User: The target is the propanediol/glycerol family dehydratase medium subunit.

Target sequence: MELTNELIEQITRLVVKELNKKAPIINKDDSDNKQYDSIFRDIQKSKRGMNRKEVVIGIGPAFGNVIKKTINDLEHVKVIKEIMAGIEEEGMLPRVIRVNKTSDVAFIGKEAANMSGSGVSIGIQSKGTAIIHQRDLYPLTNLELFPQAPLLTLDIYRQIGKNAARYAKGVQVKPIESKNDFTVRAKYQVKAALMHTRETEFVVTAKNSVDIGLI

Starting nanobody, numbered sequentially along the chain: EVQLLESGGGEVQPGGSLRLSCAASGFSISDQAMSWYRQAPGKQREWVSTIGQFGGLYYAESVKGRFTISRDNAKNTLYLQMSSLRAEDTAVYYCAAPNPGLVGGFGEDEEYYLYWGQGTLVTVKP

Predicted complex (target, then binder):
Amino acid sequence: MELTNELIEQITRLVVKELNKKAPIINKDDSDNKQYDSIFRDIQKSKRGMNRKEVVIGIGPAFGNVIKKTINDLEHVKVIKEIMAGIEEEGMLPRVIRVNKTSDVAFIGKEAANMSGSGVSIGIQSKGTAIIHQRDLYPLTNLELFPQAPLLTLDIYRQIGKNAARYAKGVQVKPIESKNDFTVRAKYQVKAALMHTRETEFVVTAKNSVDIGLI
Amino acid sequence: EVQLLESGGGEVQPGGSLRLSCAASGFSISDQAMSWYRQAPGKQREWVSTIGQFGGLYYAESVKGRFTISRDNAKNTLYLQMSSLRAEDTAVYYCAAPNPGLVGGFGEDEEYYLYWGQGTLVTVKP
């Protein structure tokens, strides 16, 4: 029997699927981890999506596994669920990927847009800073940017999902109102820098993006 | 143990209707996306429809407007209502689920789906 590269890949894929059906190893960290019930599970190496209804959500390298909450204490699992609900409400398909090569929100969003079947993406850092991005834009631009993470609520994250889906459909989008609160900015300035530095420690510039599911 | 059991297949005349059912056990279908696939003789398995966890409804272009995906959370059952059936709809129909409790990570790609039913045959007579 001749073993081809294609057959080897098929067997490998089947083995990985069987291993994934068995209880995956839950990553445990004993400190302060009661609220870390949910596990972001790797599905596969990310590929460029084929479905034009797809909107990809790119999460930063530390999102959900190392850092579990945004800077204003929103659980990462809840944030992602709200964004996904917003996308689905607009009739579009959400997909989550982890971007390992950068912690910069614009480059996270651009990588996700390149993977997105519609060409539209959302990028989000562990601290909660978010972007709506598009494949044809330069990396350091955006459709919408949400730089003041402490002001972002679950309702706003849901609306971010809705707006990204509407951009992807090519319909008229009402941008989310930006609030600027200098009192909040000053309060969170040091924590934001520390959280960003912490997430940057997990950047691996040569590591491919990975499709992610939430458990 | 996760199990998916399809039923409702059979023979039907062109233009007719069938409703397929997929009874799920070992998890709640309300907690995740669920999909239908089909495989015609001699063809690759192809995506038909998905219902998302948050109520999104998605259809392949070849079935849009003719098929309706739905679920009954109380019965833990996924449905595919098929109408205006054509000869090209003849296939074995499968339901598919990702790992139970997995939110997100679904699409047309079969790799998102870890659990598959045995299939139910739909034959549309010429």

However plausible, all structures and binding effects here are computed, not measured.

Can you tell me whether the binder substitution G104K damages the interface?

Model: Yes, predicted binding suffers. Gly104, in CDR3, grazes target Met84, and with lysine the binder cannot be placed reliably. There may be too little room for a long side chain.

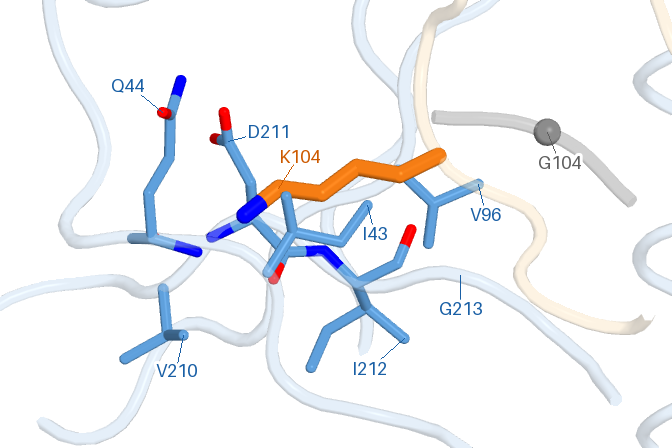
G104K on the earlier pose near target Ile43, Val96 and Asp211, with the old residue gray, the new orange and the target blue. Each close-up shows one of several predicted models, with close polar atoms joined by dashes; the text goes by what most predictions agree on, which may be fewer bonds.

User: Does F54K disrupt association with the target?

Model: Yes, modelled association is severely disrupted. Phe54, in CDR2, rests against the target's helical residues Lys81, Met84, Ala85 and Glu88. Lysine gives no dependable pose, perhaps because it trades aromatic packing for a positive charge beside Lys81.

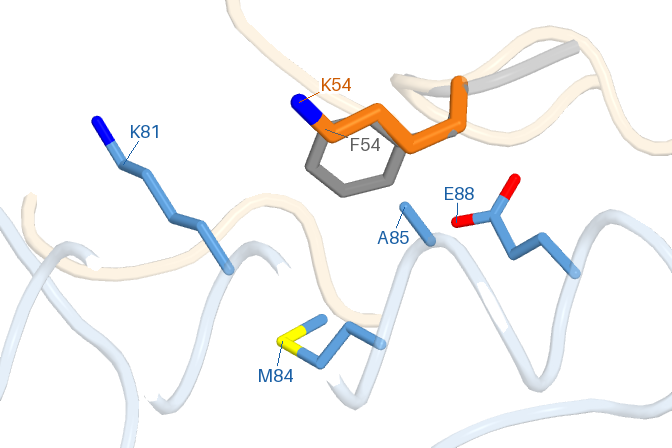
F54K on the earlier pose, with target Lys81, Met84, Ala85 and Glu88.

User: Does F106I give better affinity than the current lead has?

Model: No, predicted affinity is about equal, so the starting design stays. Phe106 in CDR3 lies against target Leu93 and Pro94, whereas isoleucine only brushes Leu93. That ring packing appears dispensable here.

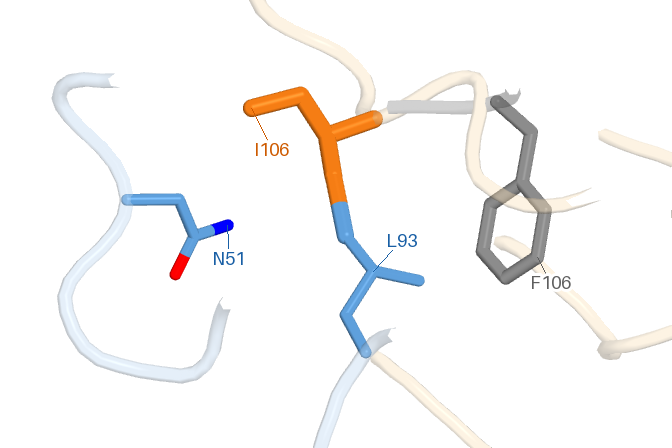
F106I on the new pose, with target Asn51 and Leu93.

User: Is G56F worth synthesizing if I want tighter binding?

Model: No, it is expected to bind far worse. The backbone of Gly56 in CDR2 hydrogen-bonds to target Glu88, and the variant has no trustworthy placement. A bulky ring probably obstructs this close approach.

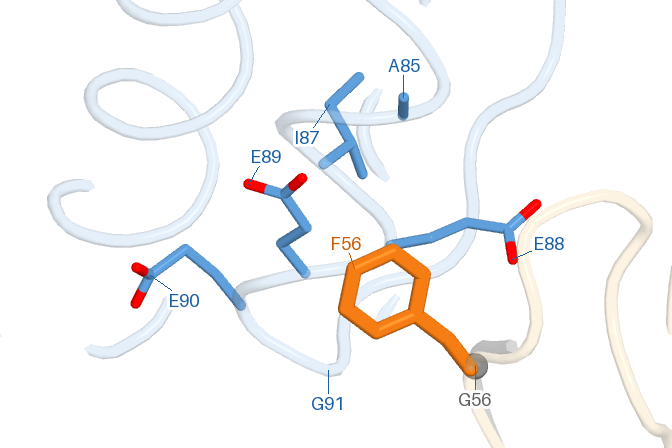
G56F on the earlier pose, near target Ala85, Glu88 and Gly91.

User: Do E111D and Y112S together damage the interface?

Model: Yes, computed binding weakens. In CDR3, Glu111 skims target Lys17 and Gln44, while Tyr112 contacts target Ile43 and hydrogen-bonds to Asp211. The variant's pose is uncertain. Losing the tyrosine's contacts could explain the drop, but this round cannot separate the substitutions.

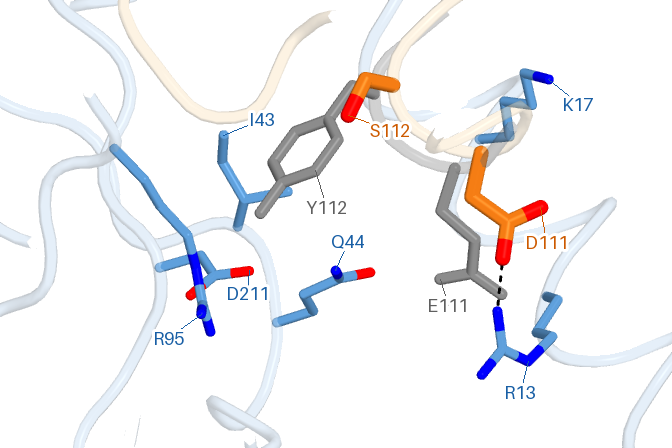
E111D and Y112S, with target Lys17, Ile43, Gln44 and Asp211.

User: Does V103L with E108M disrupt association?

Model: No, predicted association is strongly promoted, and this becomes the current lead. In CDR3, Val103 touches target Met84 and Leu214. Leucine keeps these, adds Phe40, Val96, Ile212 and Gly213, and forms backbone hydrogen bonds with Val96 and Ile212.

Binder Met108 gives up the glutamate's hydrogen bond to target Asn51. Elsewhere, binder Tyr58 loses its packing against target Met92, and binder Lys64 no longer sits near the like-charged target Lys53. Better filling of a hydrophobic patch is a plausible cause, though neither substitution is tested alone.

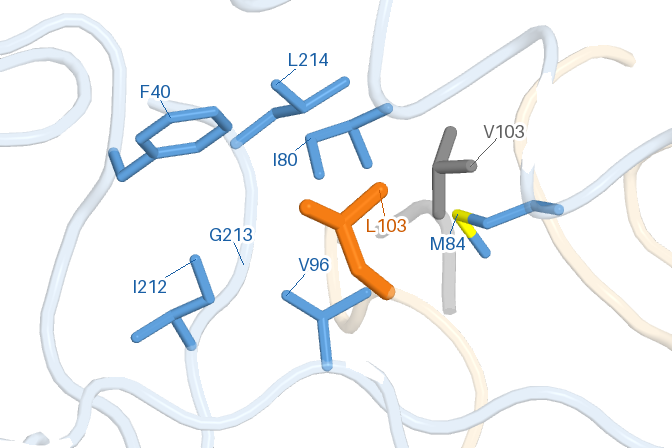
V103L among target Phe40, Met84, Val96, Ile212 and Leu214.

User: Do F54R and G107F improve on the current lead's affinity?

Model: No, predicted affinity is much poorer, and no reliable pose emerges. Binder Phe54 gives up the ring that lies along the target helix, while Gly107, lightly touching target Asn51 and Leu93, gains bulk. Either could be responsible.

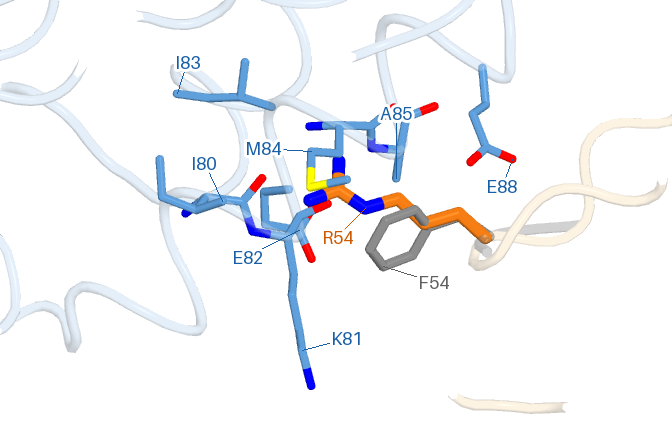
F54R on the earlier pose, with target Lys81, Met84, Ala85 and Glu88.

User: Is a variant with L103F and L114E worth making?

Model: No, it is predicted to bind worse. The pose shifts, and binder Phe103 meets target Lys81, Met84 and Leu214, bonding to the backbone of Leu214 instead of Val96 and Ile212. Binder Leu114 has no stable contact in the current lead; glutamate there forms a salt bridge with target Arg41, but binder Pro100 loses its hydrogen bond to that arginine. The ring may fit leucine's site poorly, although the effects are entangled.

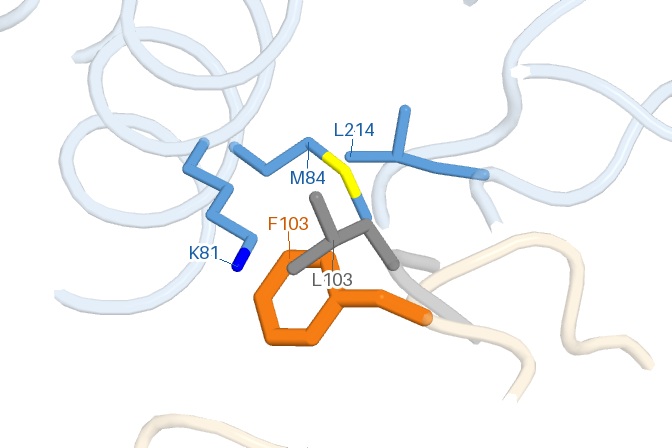
L103F on the new pose, with target Lys81, Met84 and Leu214.

User: Would Y58F damage the interface?

Model: No, binding is expected to hold, and the current lead stays. Either ring at this CDR2 position lies against target Gly91 and Leu93. The tyrosine's hydrogen bond to the target Met92 backbone disappears, as does binder Phe106's packing against Leu93, apparently at little cost.

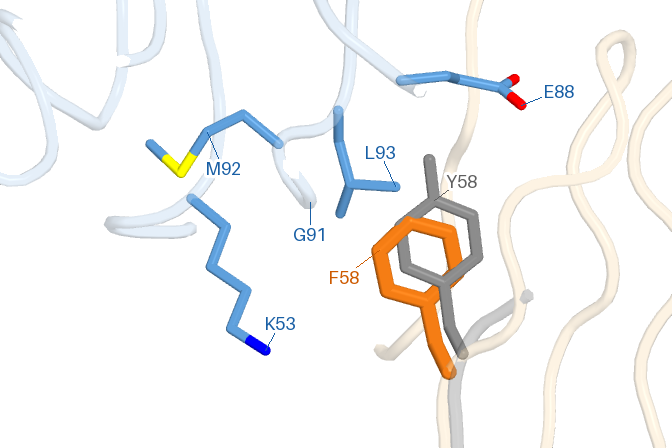
Y58F beside target Gly91, Met92 and Leu93.

User: Do Y112E and Y115E disrupt association?

Model: Yes, severely, according to the prediction. In the current lead, binder Tyr112 only grazes target Gln44, Arg95 and Asp211, and its replacement grazes Gln44 and Lys47. Binder position 115 makes no lasting contact either way, and Tyr58 regains packing against target Met92. These contacts do not explain so large a loss.

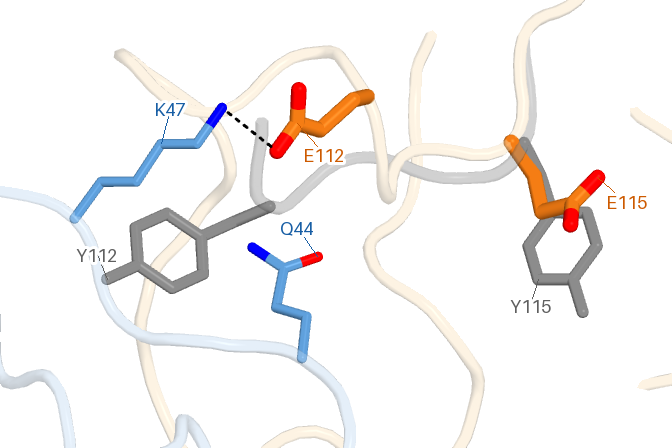
Y112E and Y115E on the new pose, with target Gln44 and Lys47.

User: Does F54D give better affinity than the current lead has?

Model: No, computed affinity is far poorer, with no convincing pose. Aspartate removes the ring that covers target Met84 and Ala85 and would bring negative charge near Glu88. Since lysine also fares badly, lost nonpolar packing is a likelier explanation than the sign of the charge.

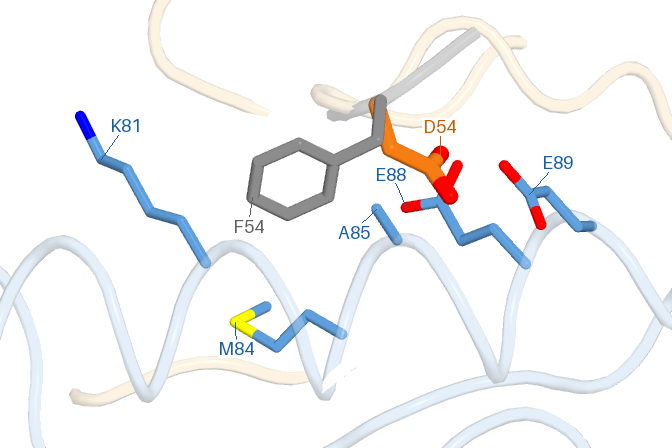
F54D on the earlier pose, with target Lys81, Met84, Ala85 and Glu88.

User: Is G105S worth synthesizing for tighter binding?

Model: Yes, it is predicted to bind far better and becomes the current lead. Gly105 in CDR3 already makes a backbone hydrogen bond with target Pro94. Serine keeps it, nestles against that proline and adds a hydrogen bond to target Glu88, so this small polar side chain plausibly anchors the loop.

Binder Tyr58 also regains packing against target Met92, and binder Phe106 moves from target Leu93 to Arg95. The gain comes despite binder Asp109 approaching the like-charged target Glu54.

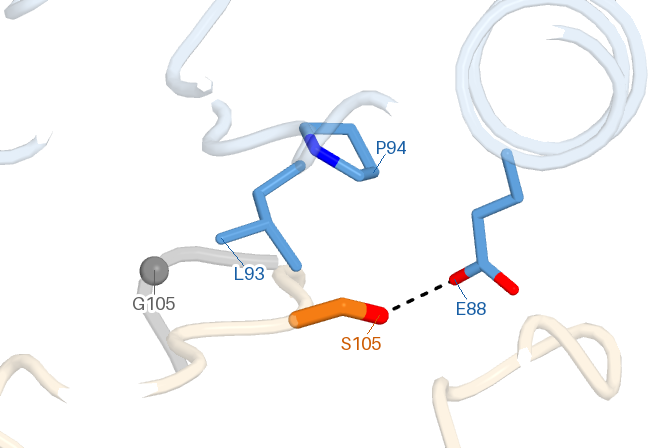
G105S on the new pose, with target Glu88, Leu93 and Pro94.

User: Can you tell me whether F106A with E111D damages the interface?

Model: Yes, modelled binding suffers greatly. Binder Ala106 loses the ring's contact with target Arg95, while Asp111 turns a faint contact with target Lys47 into a salt bridge. Binder Ser105 loses its bond to target Glu88 and its packing against Pro94, and binder Leu103 loses its backbone bond to target Val96. A hydrogen bond from binder Tyr112 to target Asp211 does not compensate. The pair seems to loosen neighboring CDR3 anchors.

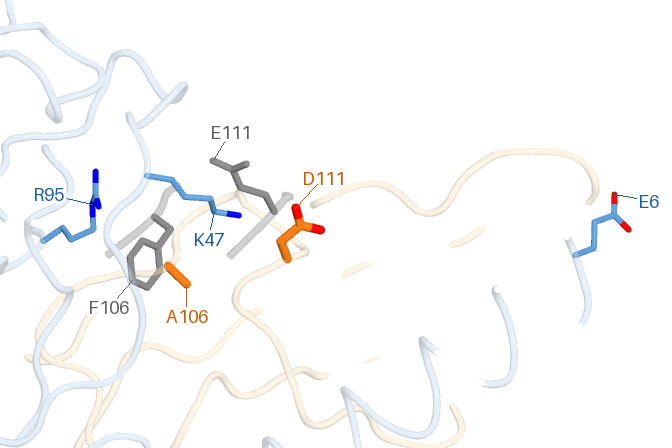
F106A and E111D, with target Lys47 and Arg95.

User: Does L102F disrupt association?

Model: No, predicted association improves, making this the current lead. Leu102 in CDR3 leans on target Ile43, and phenylalanine also reaches Gln44 and Asp211. Binder Ser105 gains packing against target Leu93. The broader ring probably covers these target strands more fully.

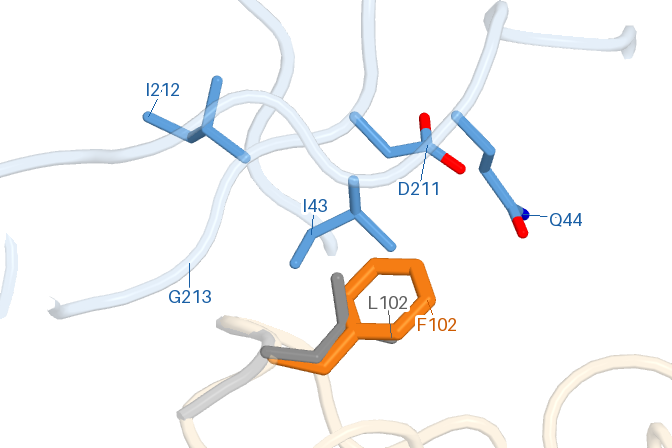
L102F with target Ile43, Gln44 and Asp211.

User: Do F54R and F106Y improve affinity over the current lead?

Model: No, expected affinity is much poorer. Binder Arg54 keeps the helix contacts but puts its charge near target Lys81, while binder Tyr106 still rests against target Arg95. Binder Gln53 gains contact with target Met84, but binder Phe102 and Ser105 lose packing against target Gln44 and Leu93, respectively. A poorly suited arginine fits the other results at position 54, though the tyrosine may contribute.

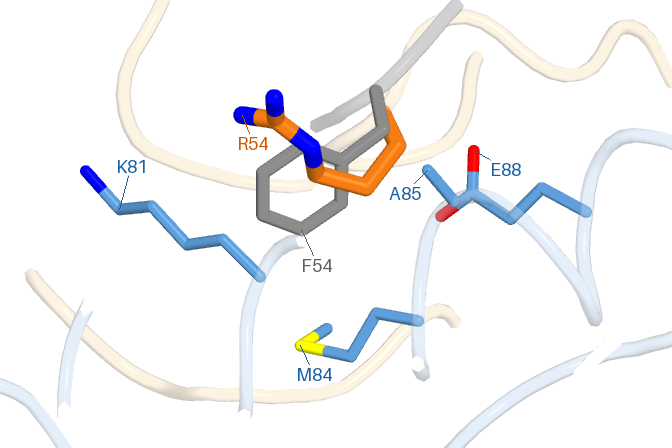
F54R with target Lys81, Met84, Ala85 and Glu88.

User: Is G104P worth making for tighter binding?

Model: No, it is predicted to bind far worse. Binder Gly104 lightly touches target Met84, Pro94 and Arg95; proline brushes Glu88 and Leu93 in a shifted pose. Binder Gln53 loses its backbone bond to target Glu88, and binder Asn99 loses its hold on target Arg41 and Ile43. Together with the lysine result, this suggests the loop needs glycine's small size or flexibility.

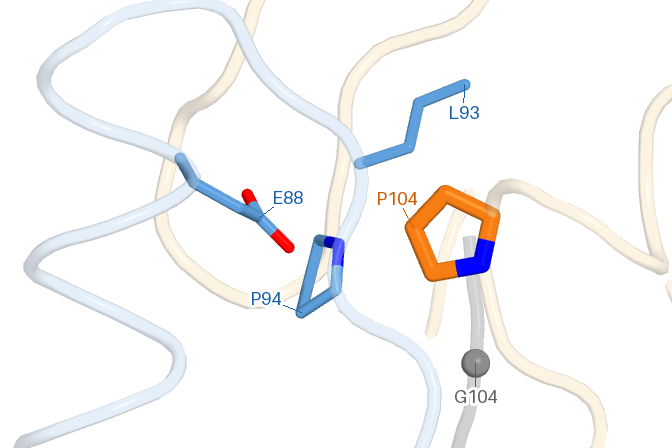
G104P on the new pose, with target Glu88, Leu93 and Pro94.

User: Which design ranks highest overall?

Model: The one carrying V103L, E108M, G105S and L102F. It is predicted to bind far better than the start, with a confidently modelled interface.

Its sequence: EVQLLESGGGEVQPGGSLRLSCAASGFSISDQAMSWYRQAPGKQREWVSTIGQFGGLYYAESVKGRFTISRDNAKNTLYLQMSSLRAEDTAVYYCAAPNPGFLGSFGMDEEYYLYWGQGTLVTVKP

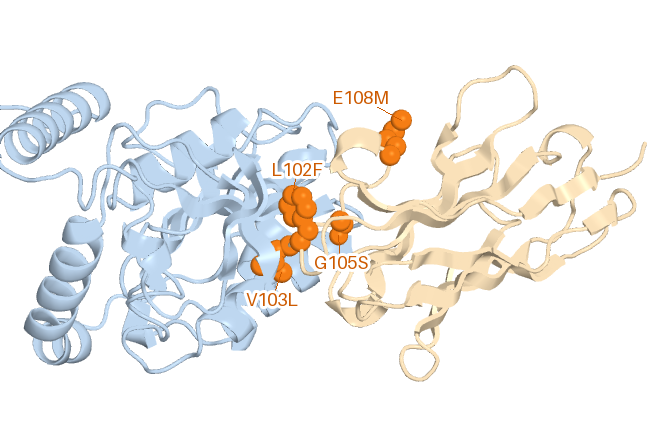
The final complex, with the target pale blue, the binder pale orange and side chains that differ from the start as orange spheres.

User: What does this target want from a binder?

Model: The predictions favor nonpolar packing supported by backbone hydrogen bonds. In CDR2, that means Phe54 against the target helix, Gly56 letting the backbone approach target Glu88, and either tyrosine or phenylalanine at 58.

In CDR3, they favor an aromatic ring at 102, glycine at 104 and a small hydrogen-bonding serine at 105. Leucine at 103, introduced alongside Met108, appears to suit the hydrophobic patch around target Phe40, Met84 and Val96. Binder position 106 accepts phenylalanine or, at least in the starting design, isoleucine.

They disfavor charge at binder position 54, bulk at 56, and lysine or proline at 104. Paired substitutions also suggest caution about phenylalanine at 103, alanine at 106, aspartate at 111 and replacing Tyr112. A new salt bridge appears insufficient when existing packing and backbone bonds are lost along with it.